A binder for this site on RuvA, a Holliday junction branch migration subunit from Bacillota, faces a mixed chemical problem. Exposed helices carry hydrophobic side chains beside charged ones, and covering the first kind risks stripping water from the second.

The target sequence is: MYAYIIGDVKAIYDGEIILENNGIGYRIFSSLSTISEINTYETYKIYTEYIQRDDGVYLYGFSSEEELEFFKKLTKVSSIGPKAAISLLSTLSVNDLKYSIYNNDLDNLTKAPGIGKKSAGRIILELKDKIDLDFTTPDEKTIENPSMDKDFAVEALVNLGYVKNEVEKVINKMDYNNLQLEEIIKLAMKTLENKR

The starting binder is a nanobody: ELQLVESGGGLVQAGGSLTVSCAASGRISGINIAGWSRQAPGKERELVAVIFRNGSTMYADTVKGRFTISRDNAKNTLYLQMNSLKPEDTAMYYCAAMELGGKVRTYWGQGTQVTVSG

This is the structural model for those sequences.
Amino acid sequence: MYAYIIGDVKAIYDGEIILENNGIGYRIFSSLSTISEINTYETYKIYTEYIQRDDGVYLYGFSSEEELEFFKKLTKVSSIGPKAAISLLSTLSVNDLKYSIYNNDLDNLTKAPGIGKKSAGRIILELKDKIDLDFTTPDEKTIENPSMDKDFAVEALVNLGYVKNEVEKVINKMDYNNLQLEEIIKLAMKTLENKR
Amino acid sequence: ELQLVESGGGLVQAGGSLTVSCAASGRISGINIAGWSRQAPGKERELVAVIFRNGSTMYADTVKGRFTISRDNAKNTLYLQMNSLKPEDTAMYYCAAMELGGKVRTYWGQGTQVTVSG
């Protein structure tokens, strides 16, 4: 059982990393979040979990201890196996997952492929009391606010140096359907930069 | 709490090139938006470039085509390659990182001075 492996990334395939250490190429299944953080022909420390199944033995790994620990929590939820846990971690950050569970946000969890409302409800039920929130000053209004993405987008753009009144004008005219927060911010920035 | 330390600033002649770096004290993998802003004497801080978690970038029109932002998540470092520098690019350059979790958290560096002469 390997806690972590330090090695050179020799290849990246769909959902898997080949990490070479001392002439051994480890096949490690991982999230898109971890894969987006690594480059071939560079050295990384990958935190691993060894899982024995009826059809074989599998090595799962992530670039952070936090992502590995959350993977382990997810796979302990009934009806959630490693493939579903990878889907969740590939779709949502660990922080987004924690907030979705804390806020009973089934809709956010179901954005992950292969996660339906029943599975999302199970995740929330089983993990709600087992997550730790690692922020020091929670924003209670954003938890209760039905326009949370709008308020976050406005705050983010003001923090980047845009004028609040101009930001609000742009944000209030946007169609938020099927847009993630980062996409909302990017589109708003494009509009604000064109107006100068 | 994430700490950002800029380096690589200095004096450069007009038309020259310079790379500034921003080293993060912790994991940058949770960062939704990272970027550079600058402040010239007597002016307000203005956005220069940003890079999103998915790798897409945006630039201020005044630097588009001349500046390139990049990120090395393994080294927790943000870069700004500045080419074809003009005296108007003279400013204090600040690194910024923004987390969009349960609230918006913005981290700023102390800045590195870039001076373009000529």

All structures and outcomes here come from comparing computed predictions, and none is measured. Residues are numbered sequentially along each chain, not by an antibody scheme. Mutations are always in the binder, whose binding loops are CDR1, CDR2 and CDR3. Each mutant is built on and compared with the current lead, initially the starting nanobody.

R53K+T106D is predicted to bind more weakly. In the lead, R53 in CDR2 grazes target E182, while T106 in CDR3 rests against target N159 and hydrogen-bonds to it. The mutant has no reliable pose. Placing a charge in threonine's snug position may be costly, but the two mutations cannot be separated.

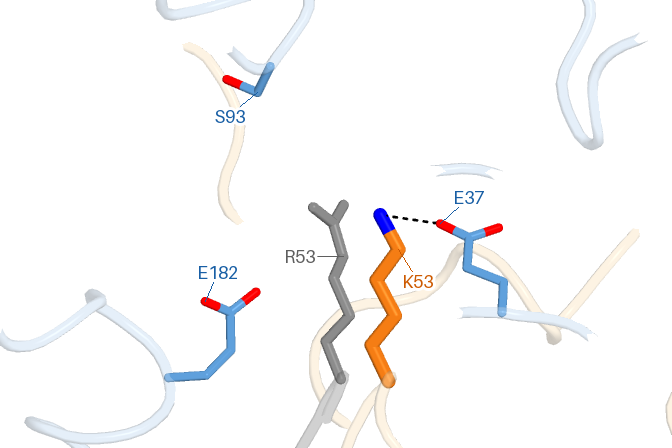
R53K near target E37, S93 and E182, with the old side chain gray, the new one orange and target residues blue. The close-ups each come from a single predicted structure, whose polar contacts are dashed; the text goes by what most predictions agree on, which may be fewer bonds.

R27S+N32H, both in CDR1, leaves predicted binding about the same. R27 has no steady partner, and serine only brushes target Y99 in a shifted pose. Histidine gives up N32's hydrogen bond to target E182, suggesting that this bond is dispensable. The lead stays, as it does after any tie.

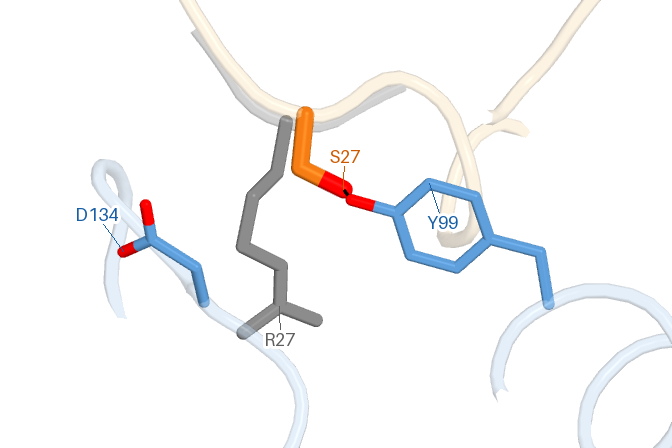
R27S with target Y99 and D134, the old binder overlaid on the new pose.

S29N+G102M+T106N is an equally good predicted binder, more or less. Position 29 in CDR1 remains unengaged. The pose moves, and CDR3 position 102 goes from skimming target F152 to lying against target E37, I38, Y44 and S63, with a backbone hydrogen bond to target K45. Asparagine at 106 loses threonine's grip on target N159, so gains and losses may cancel.

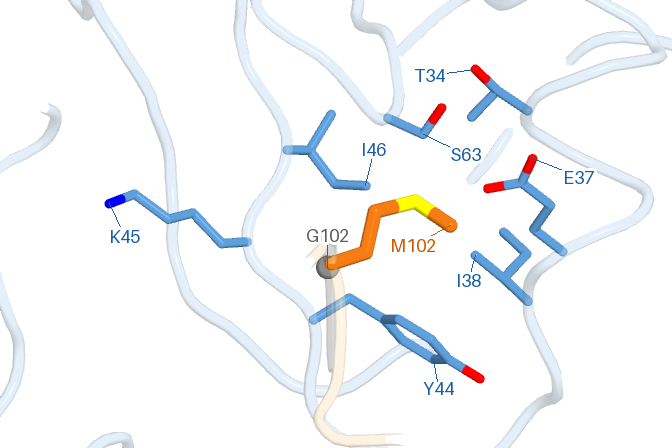
G102M among target E37, I38, Y44, K45 and S63.

R27I+F52L is a poorer predicted binder. R27 has no lasting contact to lose, but F52 in CDR2 lies against target E182 and K186. Leucine may cover their side-chain carbons less well than a ring does, although the mutant cannot be placed confidently enough to tell.

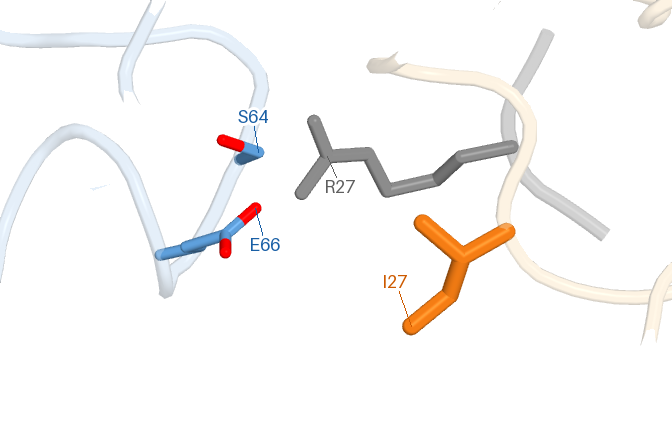
R27I, overlaid on the earlier pose, with target S64 and E66.

With R27Q+M58V+M98F, predicted binding hardly changes. Position 27 stays free. In CDR2, the shorter V58 keeps target M189 and K190 but loses K186. In CDR3, F98 keeps target L160 and trades A156 for N159. As the pose shifts, binder F52 gains target I185 and binder T106 loses its packing against target N159, an apparently even exchange.

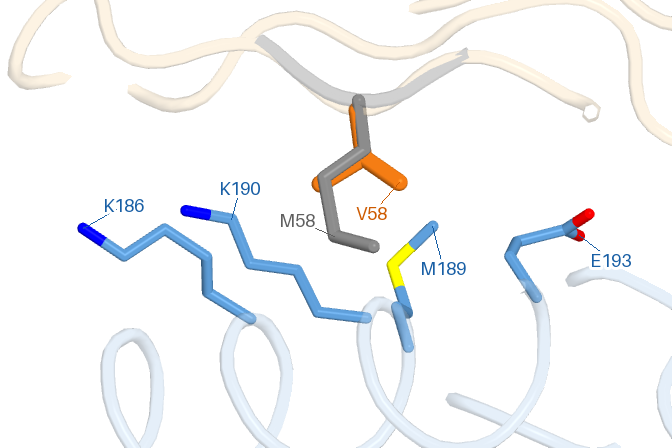
M58V beside target K186, M189, K190 and E193.

R53N+T106R is predicted to bind more weakly than the lead. No dependable pose shows what becomes of their respective contacts with target E182 and N159. Both charges have now fared poorly at 106 while neutral asparagine is tolerated, hinting that this position prefers no charge. Each charged version, however, comes with the loss of R53.

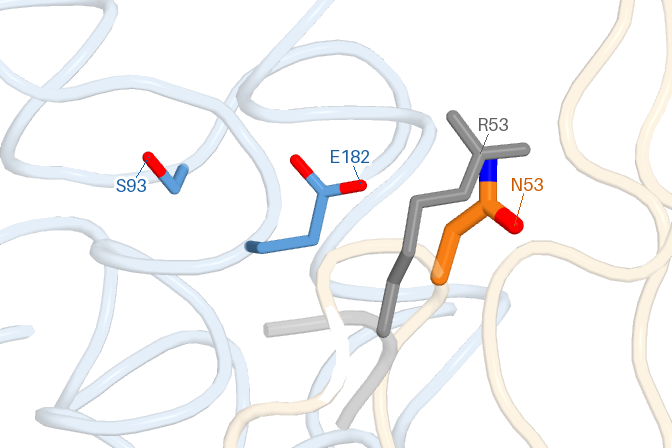
R53N near target S93 and E182.

S29G+G101L is neither a better nor a poorer predicted binder. Position 29 still has no partner. In a shifted pose, CDR3 position 101 swaps a glancing contact with target F152 for equally faint ones with target N95 and K141, so the leucine probably buries little surface.

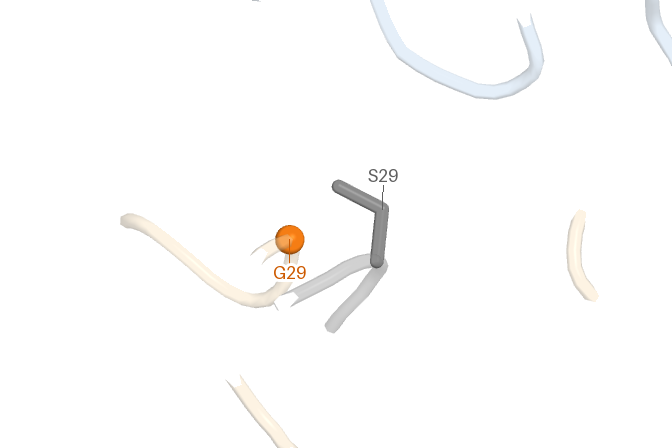
S29G, with no target residue close enough to draw.

N32F+F52L+G102S is predicted to bind about as tightly as the lead. F32 replaces the hydrogen bond to target E182 with hydrophobic contact on target L181 and I185. L52 keeps target E182 but loses K186, and S102, like glycine, only skims target F152. In the altered pose, binder R53 forms a salt bridge to target E182 and binder L100 reaches target F152, while T106 stops packing against target N159. The gains may offset the missing ring at 52.

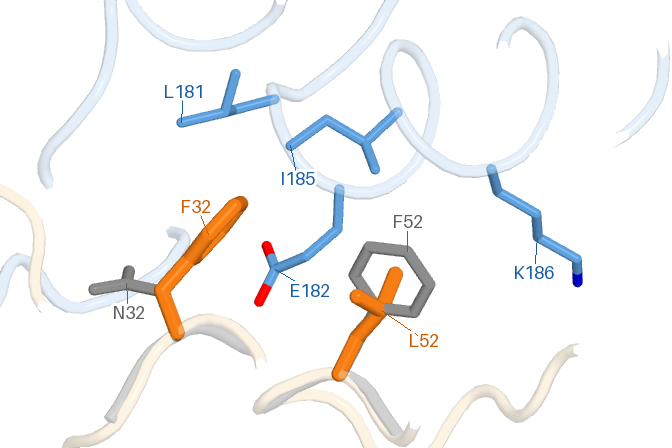
F52L and N32F with target L181, E182, I185 and K186.

F52L+G102T makes a poorer predicted binder. It removes the ring lying on target E182 and K186 and puts a branched residue in place of a flexible glycine near target F152. Its pose is uncertain. Two of the three mutants carrying F52L fare worse, suggesting a liability that other changes can mask.

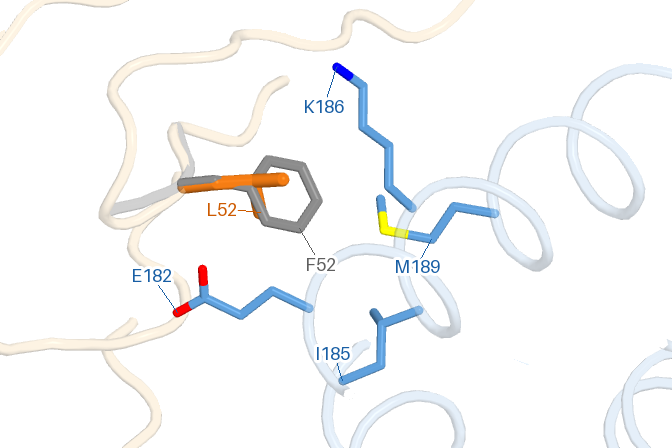
F52L, overlaid on the earlier pose, with target E182, I185, K186 and M189.

For N32M+R53L, the prediction is weaker binding. Two polar side chains near target E182, one hydrogen-bonded to it, become hydrophobic, and no convincing pose emerges. Since phenylalanine is tolerated at 32 when R53 remains, the target carboxylate may need at least one polar neighbour.

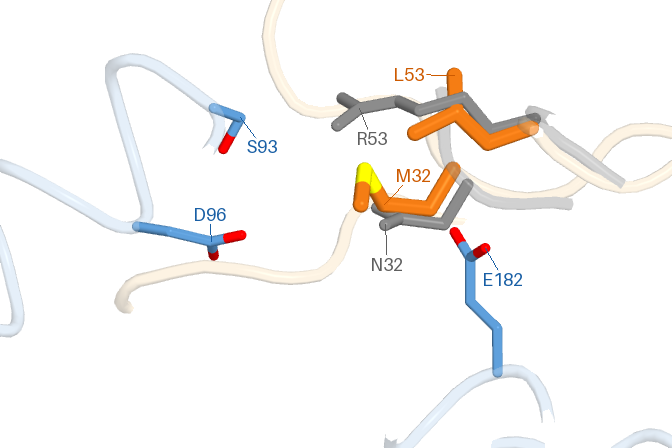
R53L and N32M, overlaid on the earlier pose, with target S93, D96 and E182.

F52W+R105N comes out level with the lead in predicted binding. CDR3 position 105 has no steady contact before or after. With a change of pose, tryptophan keeps target E182 and K186 and spreads onto I185 and M189. A larger ring seems to fit, but the contacts do not explain why it brings no gain.

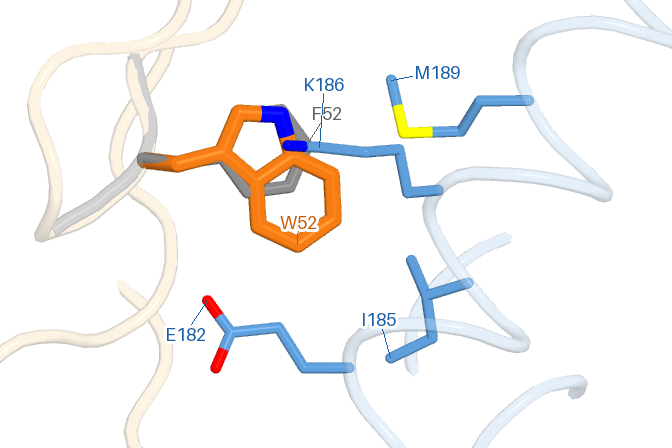
F52W against target E182, I185, K186 and M189.

G101R+K103P, both in CDR3, has little effect on predicted binding. R101 grazes target D139 instead of F152, while P103, like lysine, only brushes target F152. The binder shifts, its R27 meeting target S63 and forming a salt bridge with target E37, and its R71 pairing with target E42. Such pairs may barely repay the cost of shedding water.

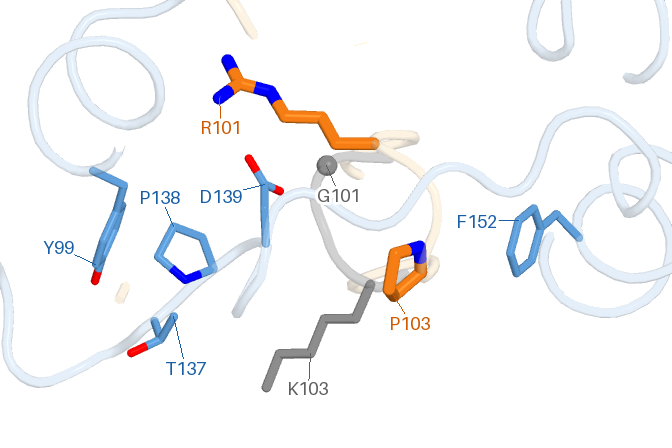
K103P and G101R near target Y99, D139 and F152.

S29K+N32H is a comparable predicted binder. Lysine finds no partner at 29, like every residue tried there. In a shifted pose, H32 leans against target E182 instead of hydrogen-bonding to it, again suggesting that asparagine is replaceable.

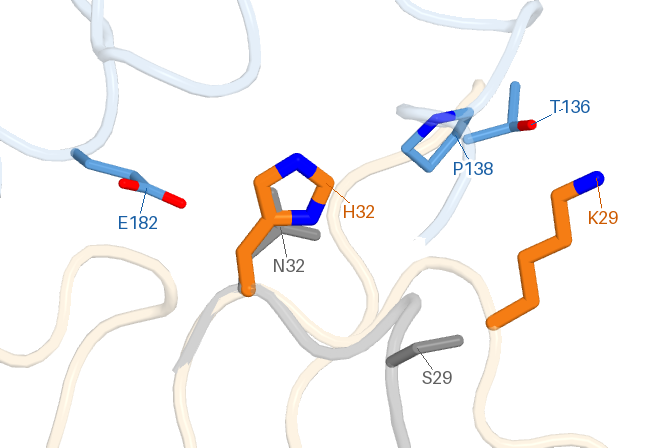
N32H and S29K with target T136, P138 and E182.

M58V+G101R is predicted to bind more tightly and becomes the current lead. V58 again keeps target M189 and K190 while releasing K186. Where glycine only skims target F152, R101 hydrogen-bonds to target S63 and forms a salt bridge with target E67. Binder framework residue L47 also gains target M189 as the pose adjusts. Each mutation has appeared in a tied mutant, so the benefit seems to depend on the accompanying changes.

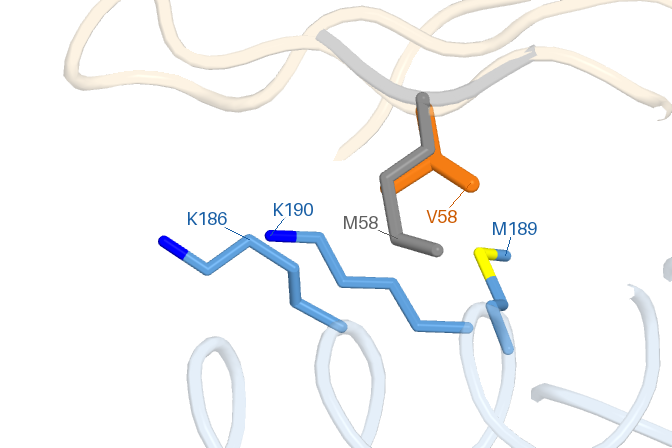
M58V with target K186, M189 and K190.

I33V+L100Y+R101S is a far poorer predicted binder. Shortening I33 in CDR1 loosens its hold on target I185, tyrosine at CDR3 position 100 leaves target L181 for F152, and serine loses arginine's links to target S63 and E67. The pose moves: binder S37 and V50 gain target L160, but binder N32, V58 and V104 lose packing against target E182, K190 and A156, respectively. Disturbing hydrophobic and polar anchors together plausibly explains the large drop, though no one mutation can be blamed.

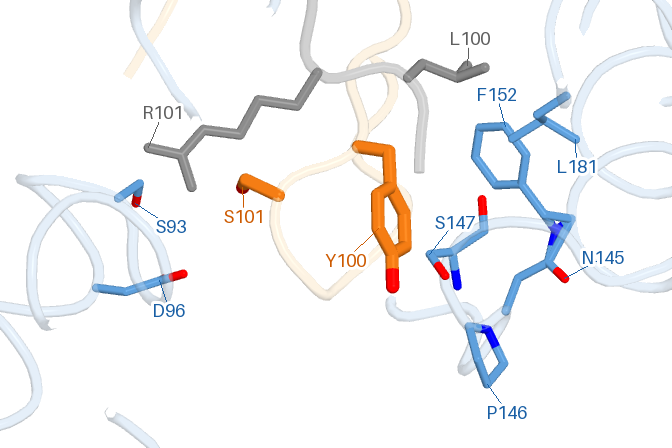
L100Y and R101S with nearby target residues, including F152 and L181.

N54D+S56D+E99F is a better predicted binder and takes over as lead. In CDR2, previously idle position 54 forms a salt bridge with target K186, despite the like charge of target E183 nearby. D56 replaces serine's hydrogen bond to target K186 with packing there and salt bridges to both K186 and K190. CDR3 position 99 stays unengaged. Elsewhere, binder D61 meets target R196 as binder E46 loses its salt bridge to it, and binder L100 gains target E182. Matching two acids to neighbouring lysines is the likeliest source of the gain.

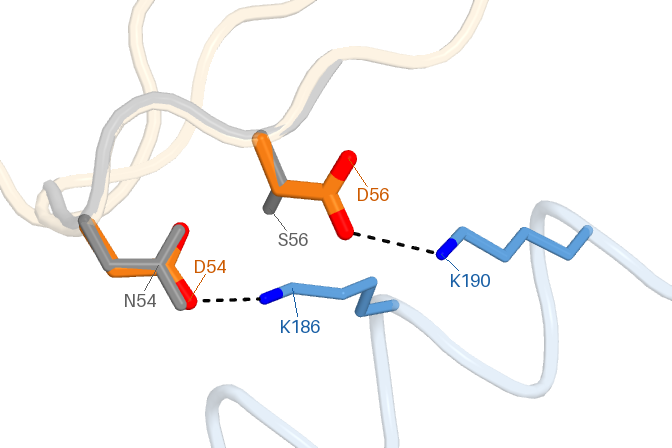
S56D and N54D with target K186 and K190.

M98V+K103G is predicted to bind more tightly, and both mutations are carried forward. V98 keeps target L160 but gives up A156, while position 103 still only grazes target F152. Binder framework residue W108 now settles against target N159 and L160, and binder D54 no longer sits close to target E183. A smaller side chain or a more flexible loop may let the tryptophan approach.

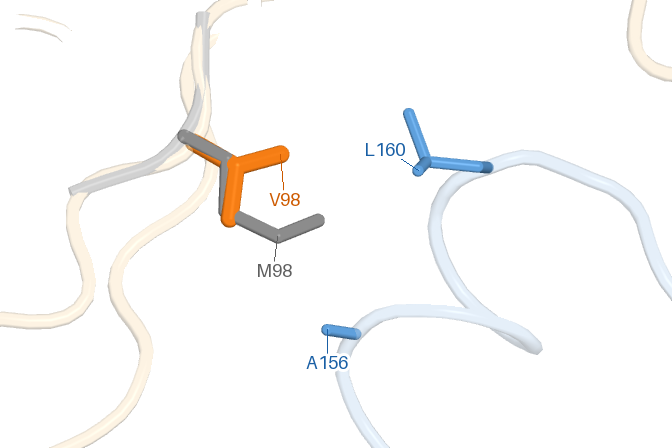
M98V beside target A156 and L160.

R53H+Y59N, both in CDR2, leaves predicted binding essentially unchanged, and the lead stands. By now R53 makes a salt bridge and a backbone hydrogen bond with target E182. Histidine loses the bridge but keeps the bond, rests on target E37, and adds hydrogen bonds with target S36 and N39, which may compensate. Position 59 has only a faint contact with target E193 either way.

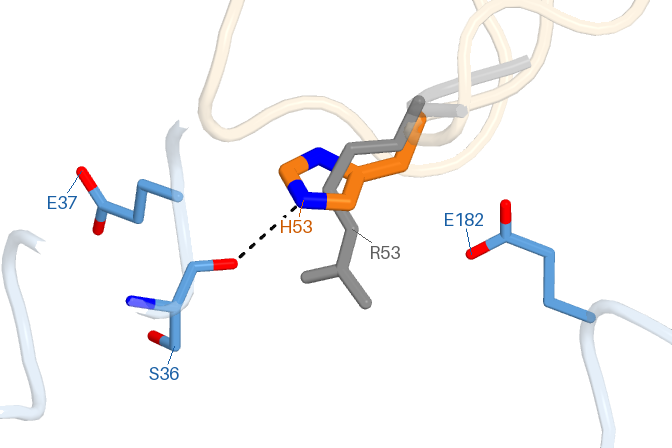
R53H with target S36, E37 and E182.

The best design overall carries N54D+S56D+M58V+M98V+E99F+G101R+K103G. It is predicted to bind far more tightly than the start, with moderate confidence in the modelled interface.

Its sequence is: ELQLVESGGGLVQAGGSLTVSCAASGRISGINIAGWSRQAPGKERELVAVIFRDGDTVYADTVKGRFTISRDNAKNTLYLQMNSLKPEDTAMYYCAAVFLRGGVRTYWGQGTQVTVSG

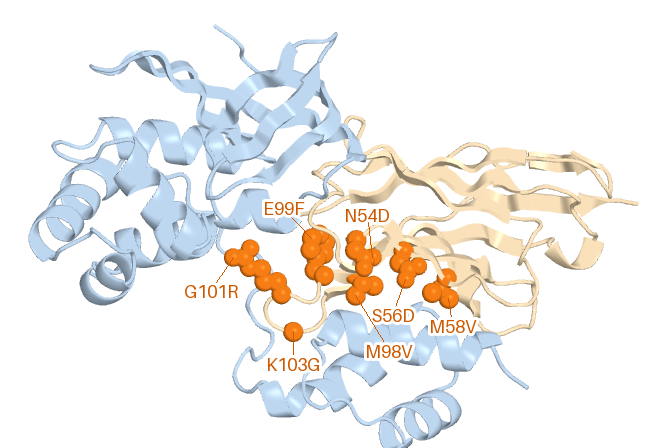
The whole final complex, with the target pale blue, the binder pale orange and mutated side chains as orange spheres.

The predictions favor a hydrophobic centre. Binder I33 and L100 cover target I185, with L100 also on L181, while binder L47, V50, V58 and an aromatic residue at 52 surround target M189. Binder V104 lies on target F152, E155 and A156, and a compact V98, a neutral polar T106 and W108 together engage target N159 and L160.

Around that centre, they favor matched charges: acids at binder 54 and 56 for target K186 and K190, and arginine or histidine at 53 near target E182. Arginine at 101 belongs to an improved combination, although its contacts do not persist in the final model. Binder positions 29 and 32 appear permissive. The changes to avoid, all inferred from combined mutations, are a charge at 106, losing the ring at 52 without compensation, making both 32 and 53 hydrophobic, and disturbing I33, L100 and R101 together.